Researcher: A phenylalanine sits on a helix in the target site, among hydrophobic and acidic residues. The target is a toxin from Gammaproteobacteria, possibly one domain of it, and the binder is a 119-residue nanobody, numbered sequentially along its chain.

Target: MYKLSNKAAEDFGGIYEYTFLNFGEQQADRYVEEMEASLNTLSGSPMIGRECSEIGPGIRRHDHHKHAFFYRIREQDIFILRILHQQMDPLLHLM

Starting nanobody: QVQLQESGGGLVQAGGSLRLSCAASGYTDNLYVMAWYRQAPGKEREFVAAIRLGGVTRYADSVKGRFTISRDNAKNTVYLQMNSLKPEDTAVYYCAASSGISFRSLDYWGQGTQVTVSS

The two are predicted to dock like this:
Amino acid sequence: MYKLSNKAAEDFGGIYEYTFLNFGEQQADRYVEEMEASLNTLSGSPMIGRECSEIGPGIRRHDHHKHAFFYRIREQDIFILRILHQQMDPLLHLM
Amino acid sequence: QVQLQESGGGLVQAGGSLRLSCAASGYTDNLYVMAWYRQAPGKEREFVAAIRLGGVTRYADSVKGRFTISRDNAKNTVYLQMNSLKPEDTAVYYCAASSGISFRSLDYWGQGTQVTVSS
């Protein structure tokens, strides 16, 4: 099970809009399905993401294509803090 | 865990309008997709409209320009404003929702509300 923070939800909305405008609705929907499959895999095996102690304690990173999920492992789920483009500096965008 | 309750259906003349509501209760913190489907007698259930995380909407071609989906996050309620109704819009309208970000897993369904459009 995964849950998105408010900032991660905003990140997702921007990614969808960008993909839709540049590649069309079908490609955007396909990318969303692939992202969810990646999130479900991550939920089942939370330790596959690498630790990012430089960002904060307990923060892990898992990449999917051009984006990275930054998350914490919680008792009942994984909590997605941000969904950032892989070229973005996470220290500048994580609060 | 999640229950969906539709309301607002009824009988309306062609050219008229209705507003459907769907209230979600239970563990609603992560309902990232909410949608409307409809089923006319003797036909397969078909997609009408969806609103996903970030407020992005999607419509079936047959309802574009006439129907508007919206969501009130504070009330965990999704709406379908149906304008310029036609007899072919007659169907049972179902609310659906997913705790995932894609349409692939619409896990929660309401009981449906009847919309009848007379000519």

Modeller: Every structure and outcome here is computed, and none is measured.

Researcher: In the nanobody's CDR3, S102 lies against target E33 and hydrogen-bonds to E36. Would the binder bind better or worse after S102G?

Modeller: Neither, it is predicted to be similar, so the start remains the current lead. Glycine bonds to target E36 through its backbone, and binder I101 gains contact with target L4, which may offset the missing side chain.

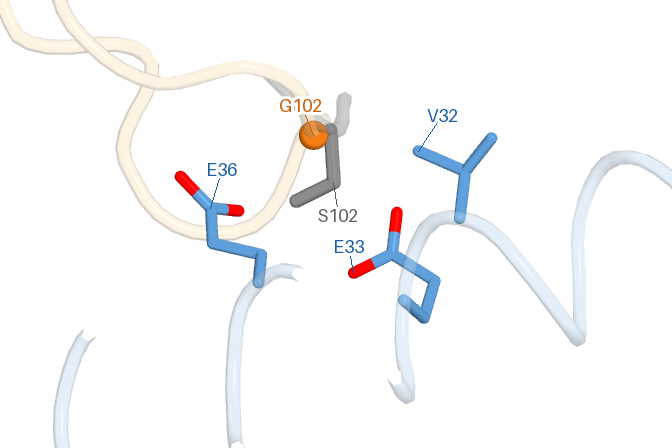
S102G beside target V32, E33 and E36, with the old side chain gray, the new residue orange and the target's residues blue. Here and below, any dashes link polar atoms that lie close in one sampled model; the text follows the consensus of the predictions, so the two can differ.

Researcher: R58, in CDR2, forms salt bridges with target E25 and D29. Does R58Y bind more tightly or more loosely than the current lead?

Modeller: Much more loosely, by prediction. No reliable pose emerges. Tyrosine probably cannot replace a positive charge held between two acids.

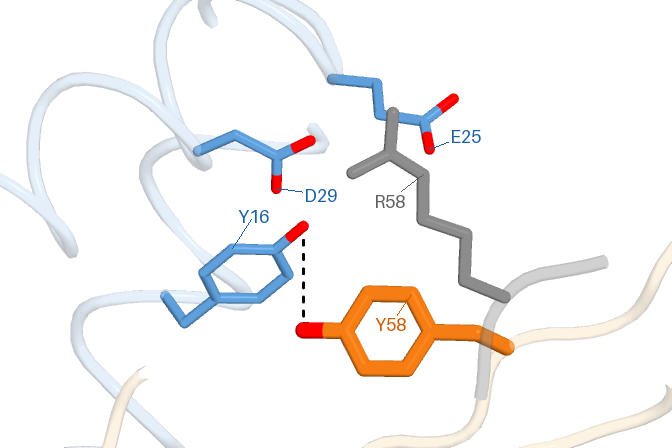
R58Y with target Y16, E25 and D29.

Researcher: I101, in CDR3, rests against target F12, V32 and E36, while its backbone bonds to Y2 and E36. Does I101Y outperform the current lead?

Modeller: No, it is predicted to underperform badly. The complex has no dependable arrangement. A large ring with a polar tip may fit poorly into this mostly hydrophobic spot.

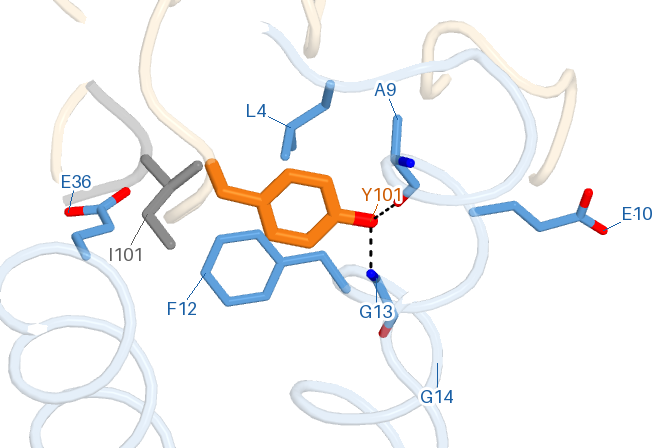
I101Y with target L4, A9, F12 and E36.

Researcher: N30, in CDR1, touches target K3. Does binding get worse or better with N30Y?

Modeller: Worse, the prediction says. The binder's placement is uncertain, so the contacts offer no explanation.

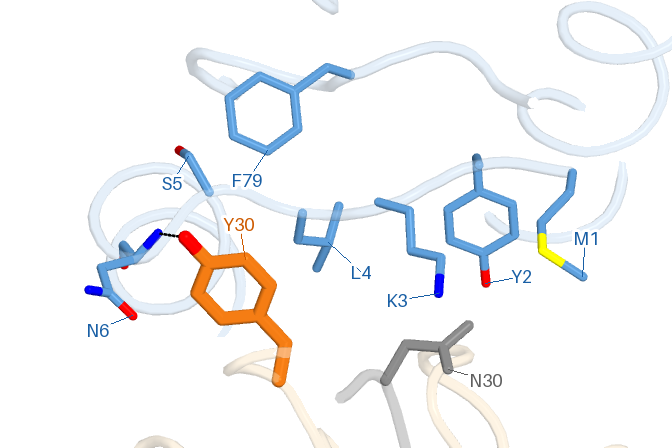
N30Y with target K3, L4, N6 and F79.

Researcher: S99, in CDR3, has no steady contact with the target. Gain, loss or no change from S99Y?

Modeller: A predicted gain, and this becomes the current lead. The tyrosine reaches target M1 and K3, and the pose shifts. Binder Y32 gives up its bond to the target's L4 backbone but meets A9 and F12, and binder S102 bonds to target E33. Binder R52 loses target Y16 and its salt bridge to D29. The added packing plausibly outweighs those losses.

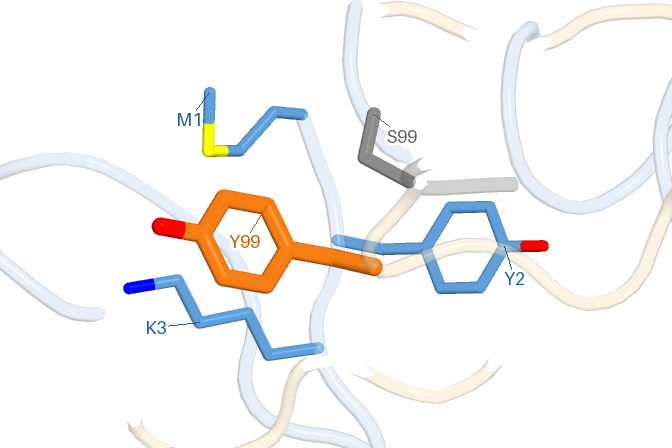
S99Y with target M1, Y2 and K3.

Researcher: With S99Y carried forward, binder R58 still pairs with target E25 and D29. Is binding preserved in R58H?

Modeller: No, predicted binding is sharply reduced. Histidine leans on target Y16 and makes neither salt bridge. Together with the tyrosine result, this suggests the position needs arginine's charge and reach.

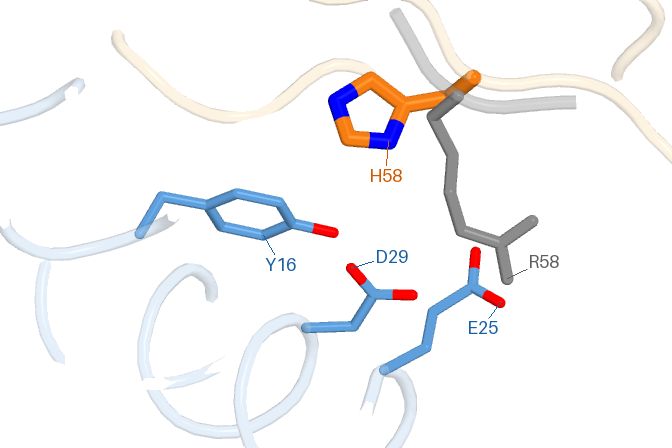
R58H with target Y16, E25 and D29.

Researcher: Binder S102 bonds to target E33 and touches E36, and its CDR3 neighbor R104 also lies against E33. Would binding be better or worse after S102K+R104G?

Modeller: Far worse, as modelled. There is no trustworthy pose. Lysine might crowd the target helix, or glycine might loosen the loop, but their effects cannot be separated.

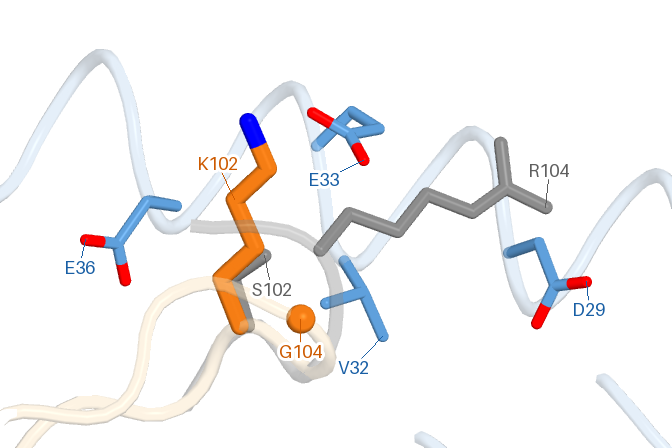
S102K+R104G with target D29, V32, E33 and E36.

Researcher: G100, in CDR3, only grazes target Y2 and E36. Does G100A bind more tightly or more loosely than the current lead?

Modeller: It is expected to bind far more loosely. Alanine does pack against target Y2, so the contacts alone don't explain the loss. Perhaps the loop needs a backbone shape or a close approach that glycine allows.

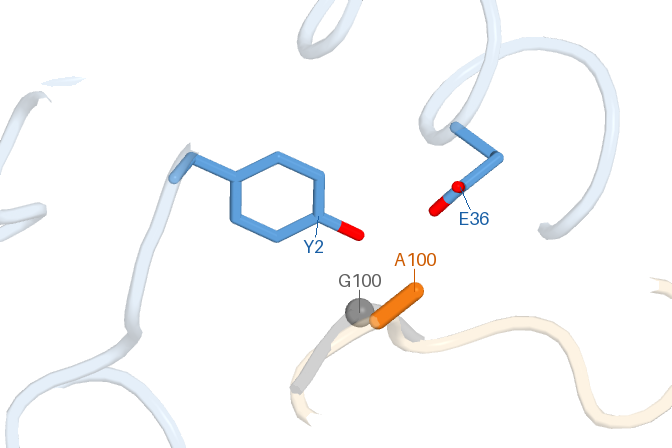
G100A with target Y2 and E36.

Researcher: The binder's Y32, in CDR1, covers target L4, A9 and F12. Does Y32N outperform the current lead?

Modeller: No, they are predicted to perform alike, and the lead stands. Asparagine merely brushes target L4 and A9. Binder L53 gains contact with target A9 and binder R58 bonds to target Y16, while binder R104 leaves target E33. The ring seems dispensable, possibly because other residues compensate.

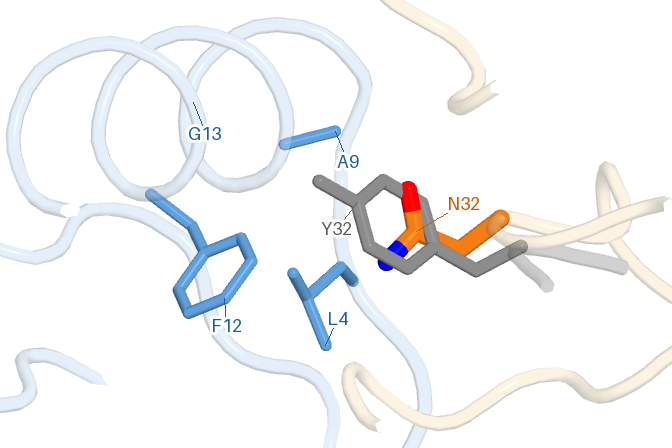
Y32N with target L4, A9, F12 and G13.

Researcher: Binder Y99 sits against target M1 and K3. Does binding get worse or better with Y99F?

Modeller: Much worse, in the prediction, with no settled pose. Only the hydroxyl is removed, which suggests it matters, but Y99 shows no hydrogen bond to the target that would explain why.

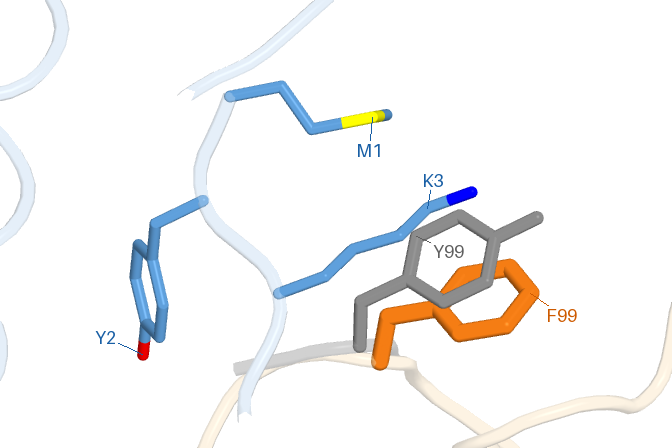
Y99F with target M1, Y2 and K3.

Researcher: Binder Y32 contacts target L4, A9 and F12, and R52, in CDR2, touches that same F12. Gain, loss or no change from Y32N+R52W?

Modeller: A large computed gain, so both mutations join S99Y in the current lead. Tryptophan spans target F12 and Y16, while asparagine only skims L4 and A9. Binder L53, V56 and I101 pick up target A9, G13 and L39, respectively. Since Y32N alone changes little, R52W probably drives the gain by laying a broad ring on an aromatic patch. The smaller residue at 32 may still help make room.

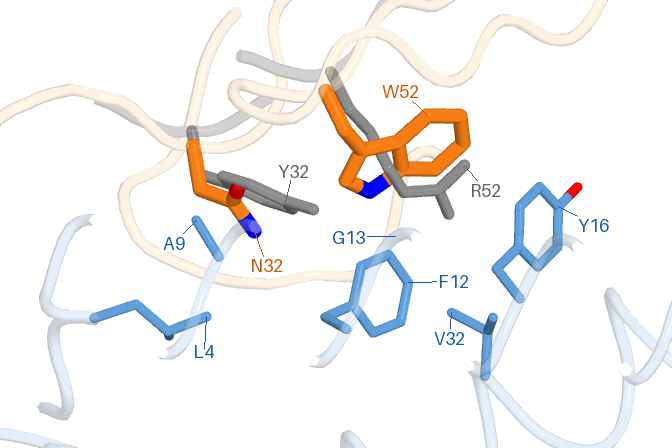
Y32N+R52W with target L4, A9, F12 and Y16.

Researcher: Binder Y99 still touches target M1 and K3. Binder I101 now nestles among target L4, F12, V32, M35, E36 and L39, with a backbone bond to Y2. Is binding preserved in Y99P+I101P?

Modeller: No, it is predicted to fall steeply, and no credible pose remains. Prolines restrict the backbone and remove its amide hydrogens, so they may distort CDR3 as well as strip away its packing. Neither can be blamed individually.

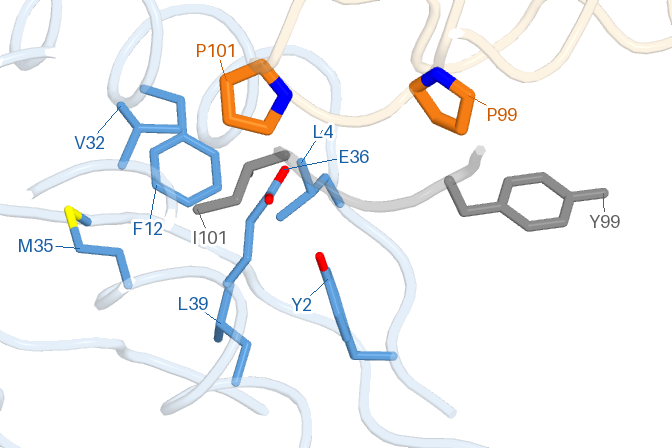
Y99P+I101P with target Y2, L4, F12, M35 and L39.

Researcher: L53, in CDR2, rests on target N6 and A9. Would the binder bind better or worse after L53Y?

Modeller: Better, by prediction, and L53Y enters the current lead. Tyrosine keeps both contacts, extends to target E10 and hydrogen-bonds to N6. Binder N30 gains a bond to the target's L4 backbone, although the binder's own T28 and D29 let go of target K3. A ring with a polar tip seems well suited to this partly polar stretch of helix.

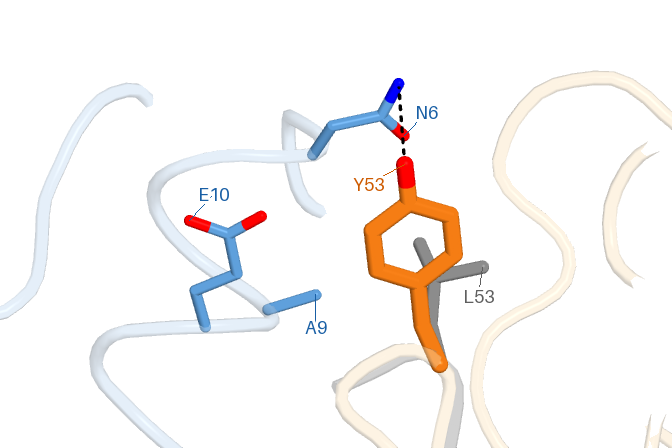
L53Y with target N6, A9 and E10.

Researcher: Binder I101 still occupies the patch around target L4, F12, V32, M35 and L39. Does I101F bind more tightly or more loosely than this lead?

Modeller: More loosely, as modelled. Phenylalanine makes backbone bonds to target Y2 and E36 and adds packing with Y2 and I83, but no longer packs against V32 or E36. Binder N32 also meets target L4. Isoleucine's branched shape probably fits better than a flat ring, despite the ring's new contacts.

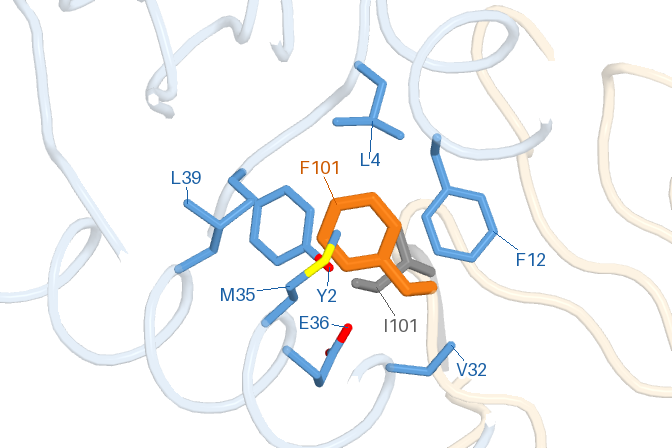
I101F with target Y2, L4, F12, V32, M35, E36 and L39.

Researcher: V56, in CDR2, touches target G13 and Y16, while binder S102 bonds to target E33 and touches E36. Does V56Y+S102K outperform the current lead?

Modeller: No, it is predicted to underperform by a wide margin. Tyrosine keeps target G13 and bonds to E17, lysine forms a salt bridge with target E33, and binder N30 gains target N6 and F79. Yet binder positions 52 and 56 both lose target Y16, and I101 loses target L39. The lost packing may outweigh the new polar bonds. S102K appears in two losing pairs, but neither isolates it.

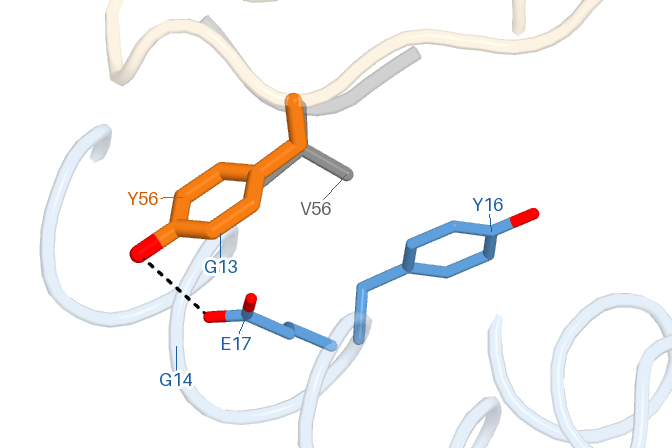
V56Y with target G13, G14, Y16 and E17.

Researcher: Alongside binder S102 and its bond to target E33, binder R104 now forms a salt bridge with target D29 and leans on E33. Does binding get worse or better with S102P+R104T?

Modeller: Worse, according to the prediction. Proline touches only target E36, and threonine bonds to E33 without replacing the salt bridge. Binder I101 and F103 lose target L39 and D29, respectively. The loop may sit less snugly, though this pair alone cannot show which mutation is responsible.

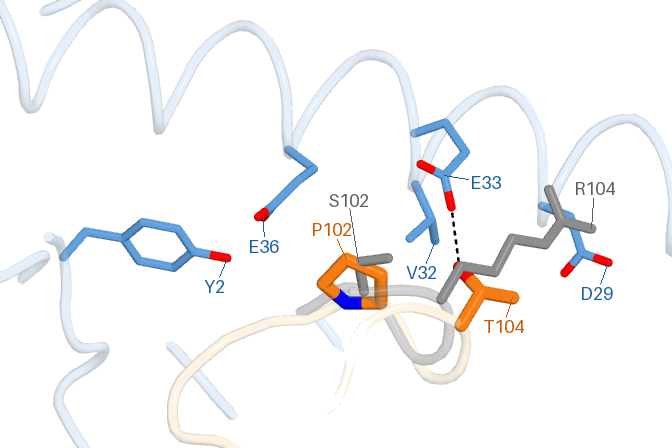
S102P+R104T with target D29, V32, E33 and E36.

Researcher: Take that same serine, against target E33 and E36, by itself. Gain, loss or no change from S102P?

Modeller: A predicted loss. Proline keeps target E36 but drops the E33 bond. Binder I101 again loses target L39, and binder R104, though unchanged, loses target D29 and E33. Proline is therefore enough to do harm. Since glycine is tolerated here in the starting design, backbone restriction is a likelier cause than the missing hydroxyl.

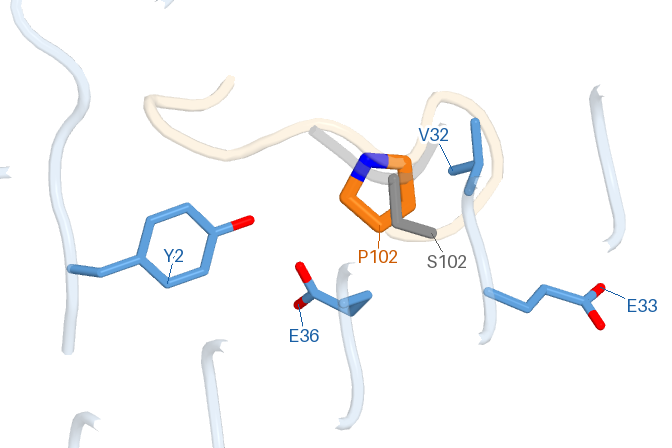
S102P with target Y2, V32, E33 and E36.

Researcher: In the current lead, binder I101 touches target L4, M35 and L39 as well as its original partners F12, V32 and E36. Is binding preserved with I101Y in this setting?

Modeller: No, predicted binding is greatly reduced, and the binder finds no convincing position. Tyrosine fares poorly in both backgrounds, and phenylalanine costs less. That suggests a penalty for the ring and another for burying a hydroxyl.

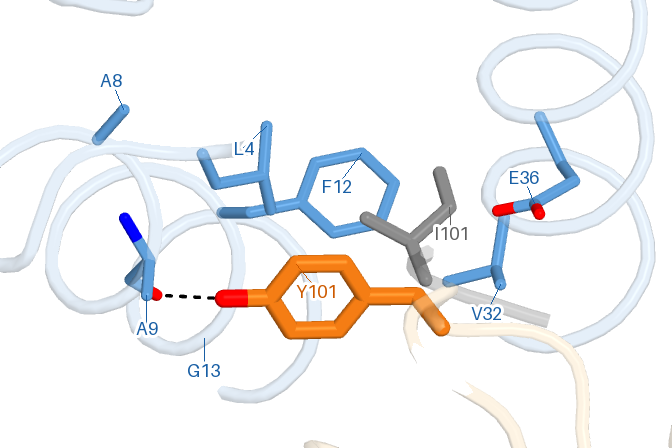
I101Y with target L4, A9, F12, V32 and E36.

Researcher: Which design ranks best overall?

Modeller: The one carrying Y32N+R52W+L53Y+S99Y. It is predicted to bind far better than the start, with a confidently modelled interface.

Its sequence: QVQLQESGGGLVQAGGSLRLSCAASGYTDNLNVMAWYRQAPGKEREFVAAIWYGGVTRYADSVKGRFTISRDNAKNTVYLQMNSLKPEDTAVYYCAASYGISFRSLDYWGQGTQVTVSS

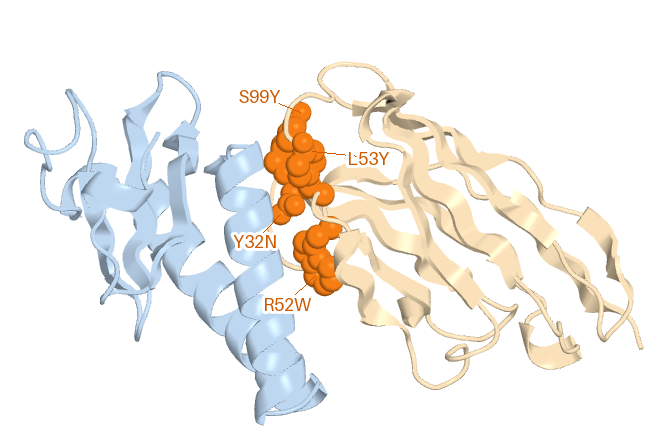
The whole final complex, with the target pale blue, the binder pale orange and the side chains that differ from the start as orange spheres.

Researcher: What does this target want from a binder?

Modeller: The predictions favor a closely fitted hydrophobic center with positive charge beside it. On the binder, that means isoleucine at 101 against target L4, F12, V32, M35 and L39, and tryptophan at 52 across target F12 and Y16, with valine at 56 alongside. They favor tyrosine at 53 for target N6, A9 and E10, and tyrosine at 99 for target K3. Arginine at 58 meets the target's acidic E25 and D29, joined by binder K64 and R104.

They also favor keeping glycine at binder position 100 and a small residue such as serine at 102, while position 32 can do without its ring. The changes they count against are aromatic rings at 101, tyrosine or histidine at 58, tyrosine at 30, phenylalanine at 99 and proline in this stretch of CDR3. New polar contacts appear to be a poor trade when they cost the packing on target Y16 and L39.